The starting design is a 76-residue minibinder that lays its first two helices across a largely helical face of its target, a phosphorelay intermediate protein from Dikarya.

Starting design: EEERSERERRIKREFREAARELLRELREARRNNDDDNPEDLYVAGEVFKELIEYIRHYRRHGGDVDDFLEFLRRRQ

Target: MTTLESLPEDVIDIEVFGQLLEMDEEDEREFSQSLVWNYFEQAESTFASMDTALAEKNLQELSTLGHFLKGSSAAVGVIKVRDSCEAMQHYGKQFDADADSPIDEETALSKLTQRLSSVKEEYREAEKVLRTFFGA

Here is the predicted structure of the unmutated complex.
Amino acid sequence: MTTLESLPEDVIDIEVFGQLLEMDEEDEREFSQSLVWNYFEQAESTFASMDTALAEKNLQELSTLGHFLKGSSAAVGVIKVRDSCEAMQHYGKQFDADADSPIDEETALSKLTQRLSSVKEEYREAEKVLRTFFGA
Amino acid sequence: EEERSERERRIKREFREAARELLRELREARRNNDDDNPEDLYVAGEVFKELIEYIRHYRRHGGDVDDFLEFLRRRQ
């Protein structure tokens, strides 16, 4: 059985994720696993919607989708996805938070295209870690 | 000490029941329609955000039963 402390801390916020585990019944993981599996479904549906919104060049939709998945990722403790969604939320508002500067639509779309590709990889990394933790 | 532990178990039980209800609504929203429909994702996202707010509220209040139960009532 994978222990909490064995999770990679650059992928999973152990303090946050541990708080979810505290809500389980004694000697069970059913509740926390249910939460995490619901997060997986939300993330995968969100990425599909982001693909559609990007193809339609719908920046506001991308910002909204990033905002919601950012919140869910933060609550589960999925650090890299949280950070990427926050960046995408700002790109959808034509702002580059790292550069602290506005960007034009063409640049925002380019950054969103690149970030959407990388966040899917970050998600697959976190998904593998969490599935291994729950033994599924 | 025993009363405190029993109170914490009760709060966690109430939280799990409330969270399961929200998760049930989320699954029904996904099942009832297009998985790629943005409106369904907005609903699902709001339900998950409320679940997260319940978790954060519980953490901030340290298991105080009255505060936690009042928080849940406002969400109903």

On the binder's first helix, Phe15 and Ala19 cover target Phe31, Leu23 meets target Leu35, and arginines pair with target Glu25, Glu30 and Glu41. The second helix sets Tyr42 against target Phe68, Phe48 against target Tyr39, and Tyr58 against target Met23. All structures and outcomes here are computed rather than measured, so real binding may differ.

What does p.Arg56Asn, on the binder's second helix, do?

Prediction: It performs about as well as the parent, meaning the best design so far. Arg56 only grazes target Ala74 and Ala75, and asparagine still brushes the latter, so there is apparently little to lose.

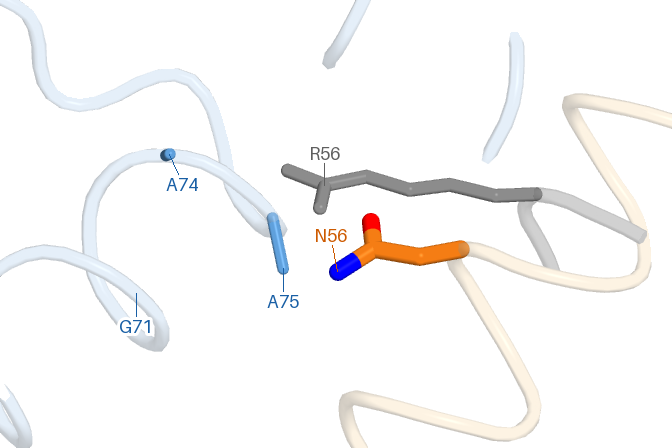
The p.Arg56Asn site, with the old side chain gray, the new one orange, and target Gly71, Ala74 and Ala75 blue. Throughout, dashed lines are the polar contacts of just the one model drawn; the discussion ignores those that don't recur across predictions.

How does the aromatic pair p.Phe15Trp/p.Phe48Tyr fare?

Prediction: The design ties with the parent. Trp15 keeps the packing against target Met23 and Phe31. Tyr48 trades packing against target Asn38, Tyr39 and Val76 for a hydrogen bond to the backbone of target Leu35.

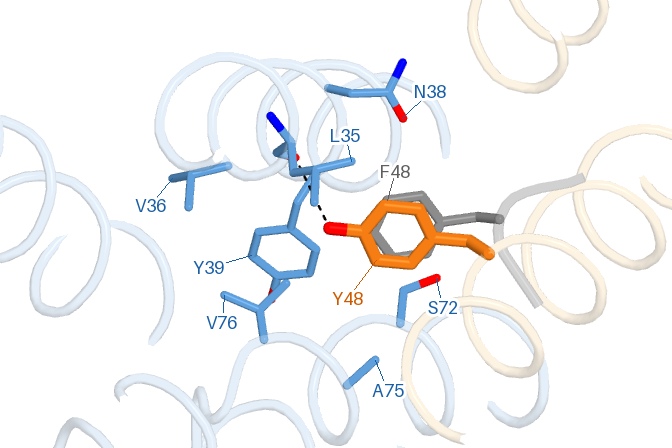
Substitution p.Phe48Tyr among target Leu35, Asn38, Tyr39 and Val76.

What about p.Phe48Lys?

Prediction: It underperforms the parent in silico. Phe48 rests against target Asn38, Tyr39 and Val76, whereas the lysine design cannot be placed reliably. Putting a charge in this partly hydrophobic site is probably costly.

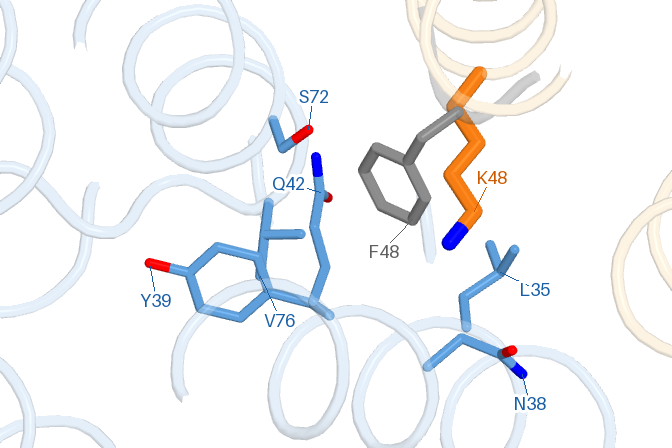
Substitution p.Phe48Lys, overlaid on the parent's pose, near target Asn38, Tyr39 and Val76.

What follows from reversing a charge on the third helix with p.Glu70Arg?

Prediction: Little changes. Neither side chain keeps up any contact with the target, which likely explains the indifference.

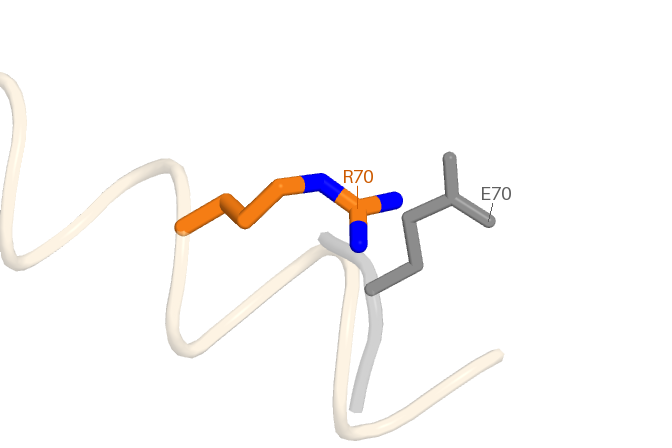
Substitution p.Glu70Arg, with the parent overlaid on the new pose and no target residue nearby.

What happens when p.Tyr58Phe removes a hydroxyl?

Prediction: The design outperforms the parent in silico by a wide margin and becomes the new parent. Both rings lie against target Met23, whose nonpolar side chain may prefer phenylalanine. Farther away, binder Arg30 gains a hydrogen bond and packing with target Gln42, and the binder's Leu23 backbone bonds to target Asn38, suggesting better seating overall.

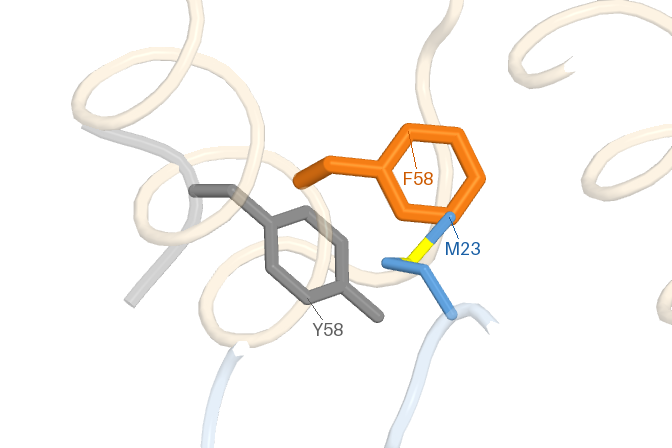
Substitution p.Tyr58Phe beside target Met23.

How does p.Gly45Ala/p.Arg59Leu compare?

Prediction: It outperforms the parent in silico, and both substitutions are carried forward. Ala45 keeps the backbone hydrogen bond to target Gln42 and adds packing there and on target Phe68; alanine also favors helices more than glycine does. Leu59 gives up a salt bridge to target Glu22 and contact with target Gln19, lying instead against target Glu22 and Met23. Either substitution, or both, could be responsible.

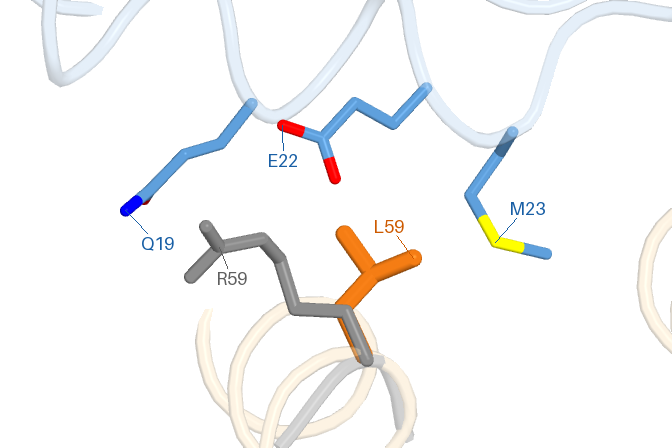
Substitution p.Arg59Leu with target Gln19, Glu22 and Met23.

What does exchanging positive side chains with p.Arg30Lys do?

Prediction: It greatly underperforms in silico. Arg30 hydrogen-bonds to target Asn38 and Gln42 and forms a salt bridge with target Glu41. Lysine bonds to target Ser45 instead, and binder Leu23 and Leu41 lose their backbone hydrogen bonds to the target. Charge alone seems insufficient to preserve this arrangement.

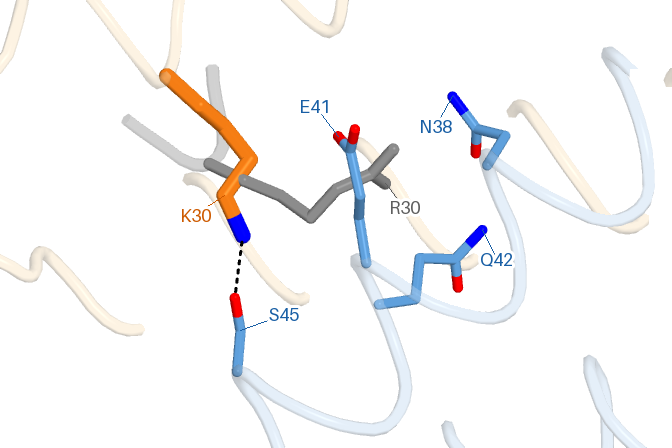
Substitution p.Arg30Lys with target Asn38, Glu41, Gln42 and Ser45.

Where does p.Arg27Lys/p.Leu51Arg land?

Prediction: In silico it underperforms severely, and its placement is uncertain. In the parent, Arg27 forms a salt bridge with target Glu41, while Leu51 skims target Leu35. A disturbed bridge or a bulky charge beside that leucine could be to blame.

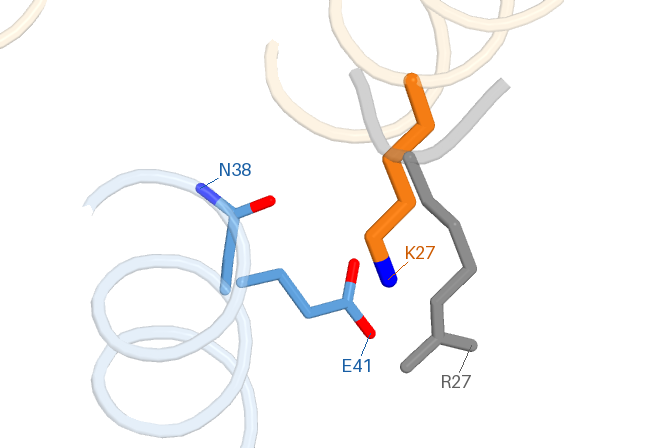
Substitution p.Arg27Lys near target Asn38 and Glu41.

What comes of the larger side chains in p.Ala45Lys/p.Ile55Tyr?

Prediction: The parent far outperforms this design in silico. Lys45 reaches target Thr46 but loses alanine's contact with target Phe68 and its backbone bond to target Gln42. Tyr55 meets target Met23, where isoleucine met target Phe31 and Leu35. Either may be too large for its site.

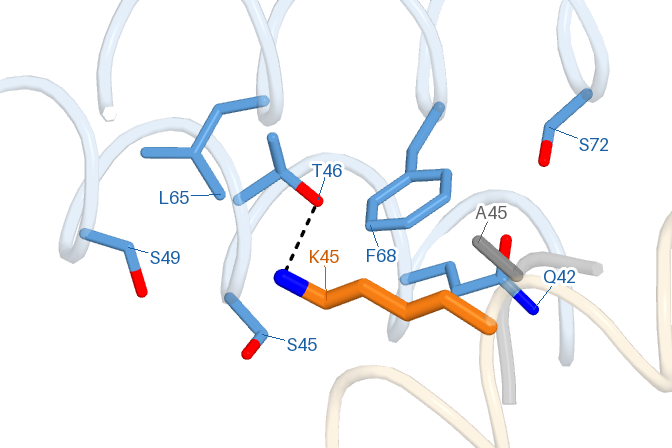
Substitution p.Ala45Lys among target Gln42, Thr46 and Phe68.

And p.Asp36Gly, in a binder loop?

Prediction: It comes out level with the parent. Neither aspartate nor glycine engages the target consistently here.

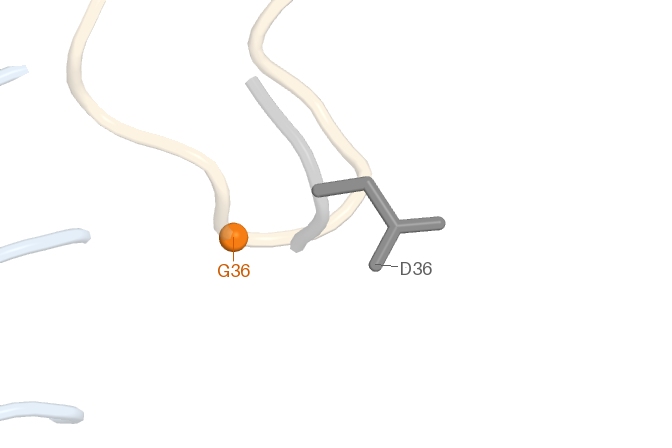
Substitution p.Asp36Gly, with the parent overlaid on the new pose and no target residue in range.

What is the effect of p.Arg16Glu/p.Leu59Phe?

Prediction: The design underperforms heavily in silico. Arg16 hydrogen-bonds to the backbone of target Met23 and rests against target Glu25. Glutamate loses that bond and brings two negative charges together. Phe59 keeps leucine's contacts with target Glu22 and Met23, so repulsion is a plausible cause, though the substitutions are not tested separately.

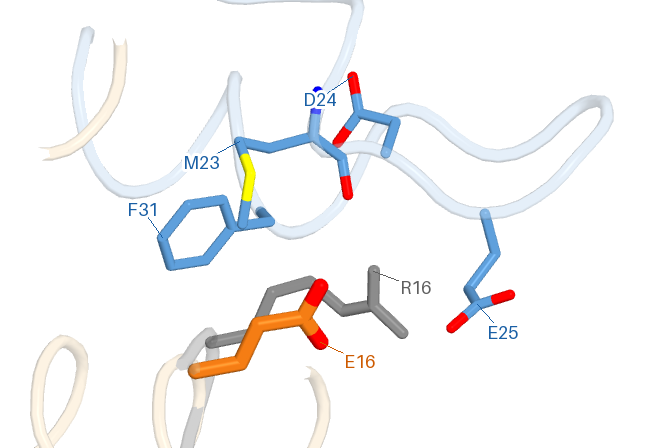
Substitution p.Arg16Glu with target Met23, Asp24, Glu25 and Phe31.

How does the binder respond to p.Ile55Lys?

Prediction: It underperforms by a large margin in silico, with no dependable placement on the target. Ile55 sits against target Phe31 and Leu35, a hydrophobic surface that presumably accommodates charge poorly.

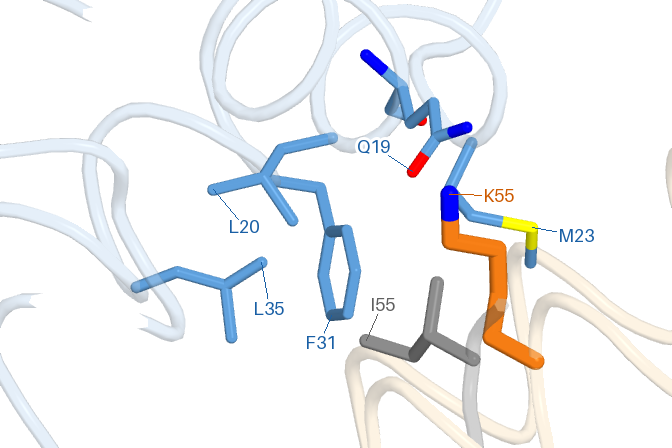
Substitution p.Ile55Lys, overlaid on the parent's pose, near target Met23, Phe31 and Leu35.

What does p.Leu51Val/p.Arg56Glu bring?

Prediction: The result is about even. Val51, like leucine, only skims target Leu35. In this parent, Arg56 hydrogen-bonds to target Gln19 and the backbones of target Val16 and Ala75, while glutamate merely brushes that glutamine. Those bonds may be dispensable, or offset by new contacts such as binder Asn33 with target Ser49.

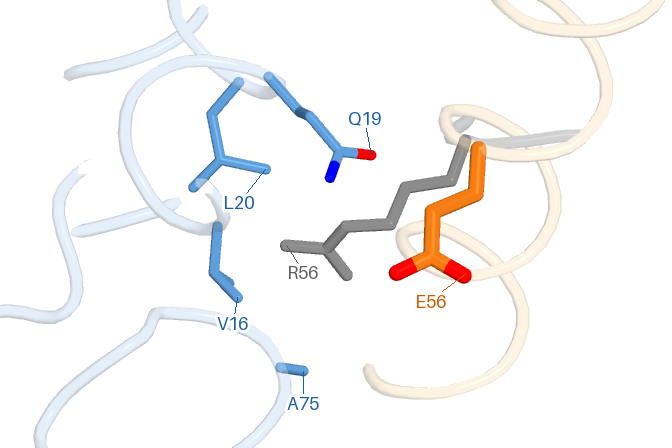
Substitution p.Arg56Glu with target Val16, Gln19, Leu20 and Ala75.

How does p.Arg30His/p.Glu46Ser perform?

Prediction: It roughly matches the parent. His30 keeps the hydrogen bond to target Asn38 and packing against target Glu41 and Gln42, while binder Arg31 takes over the salt bridge. Binder position 46 hardly reaches target Phe68 either way.

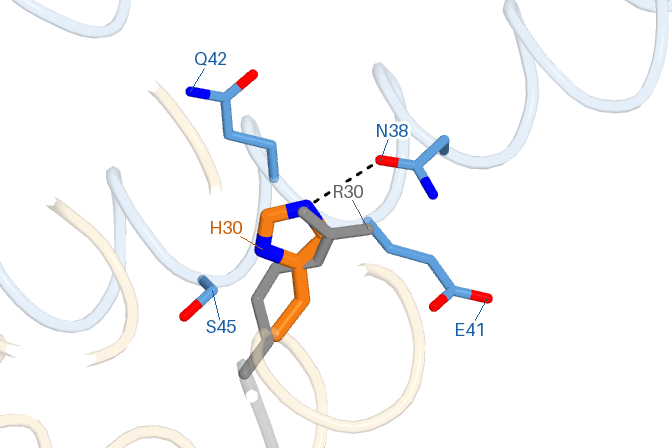
Substitution p.Arg30His with target Asn38, Glu41, Gln42 and Ser45.

What if the same positions turn nonpolar, with p.Arg30Met/p.Glu46Leu?

Prediction: Again there is no clear difference. Met30 loses arginine's polar bonds but still lies against target Glu41 and Gln42, and Leu46 only grazes target Phe68. Arginine, histidine and methionine share packing at position 30 that lysine lacks, so it may matter more than charge, although the accompanying substitutions could contribute.

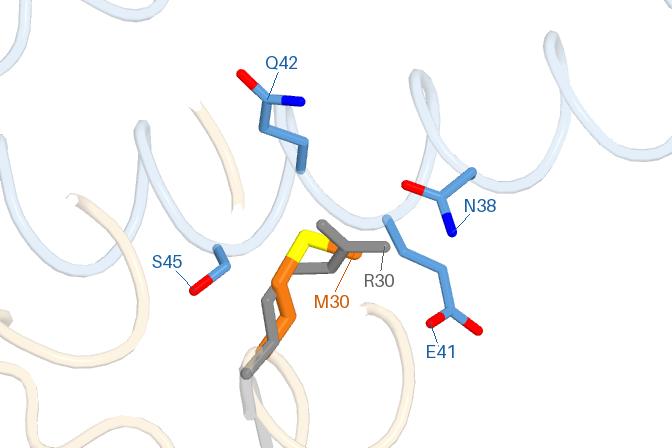
Substitution p.Arg30Met with target Asn38, Glu41, Gln42 and Ser45.

What does the combination p.Leu23Asn/p.Arg30His do?

Prediction: It underperforms sharply in silico. His30 makes the same contacts as when it was tolerated alongside Ser46, which casts suspicion on Asn23. Leucine packs against target Ser34, Leu35 and Asn38. Asparagine hydrogen-bonds to this stretch and keeps some packing, but may be a poor replacement for a hydrophobic side chain.

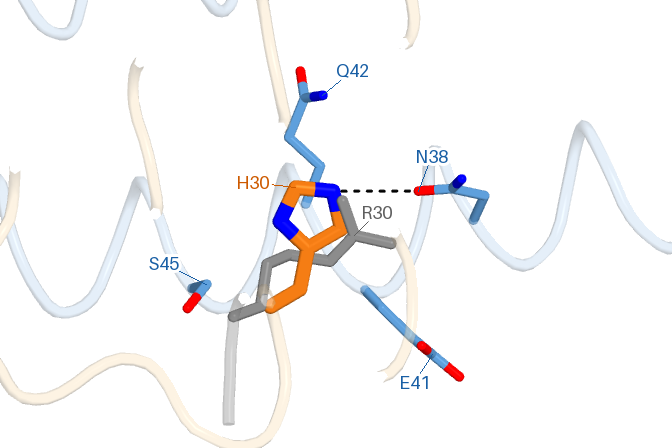
The p.Arg30His site in this pair, with target Asn38, Glu41, Gln42 and Ser45.

What happens with p.Arg56Ser?

Prediction: The design is on a par with the parent. Serine keeps the hydrogen bond to target Gln19 and drops those to the backbones of target Val16 and Ala75, again suggesting that arginine is optional here.

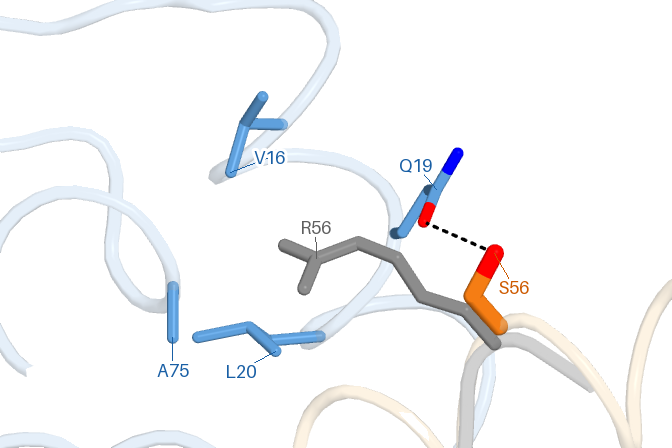
Substitution p.Arg56Ser with target Val16, Gln19, Leu20 and Ala75.

The best design overall carries p.Gly45Ala/p.Tyr58Phe/p.Arg59Leu. It far outperforms the starting design in silico, and its interface is predicted with confidence.

Final design: EEERSERERRIKREFREAARELLRELREARRNNDDDNPEDLYVAAEVFKELIEYIRHFLRHGGDVDDFLEFLRRRQ

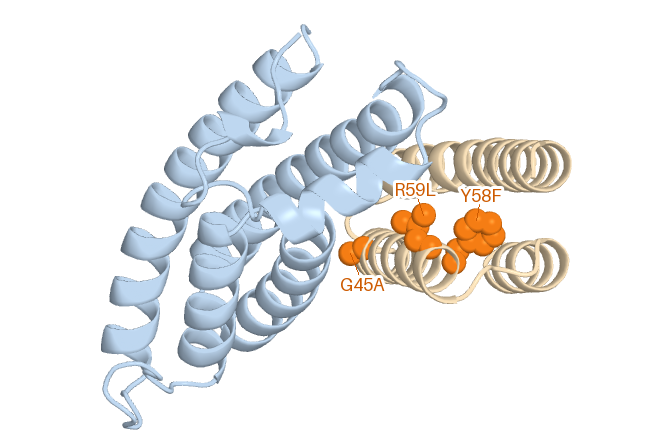
The final complex, with the target pale blue, the binder pale orange, and side chains that differ from the start as orange spheres.

The predictions favor a binder that covers target Met23, Phe31 and Leu35 with nonpolar side chains. Phe58 has the clearest support, joined by Leu23, Ile55 and an aromatic ring at position 48. A small Ala45 facing target Gln42 and Phe68 is favored together with Leu59 beside target Met23. Around this core, the predictions support keeping Arg16 near target Glu25, Arg27 near target Glu41, and a side chain at position 30 that packs against target Glu41 and Gln42. Binder positions 36, 46, 56 and 70 tolerate the substitutions tried.

They disfavor lysine at binder positions 30, 48 and 55. Less certainly, because the evidence comes from paired substitutions, they also disfavor an acid at 16, a polar residue at 23, bulkier residues at 45 and 55, and a charge at 51.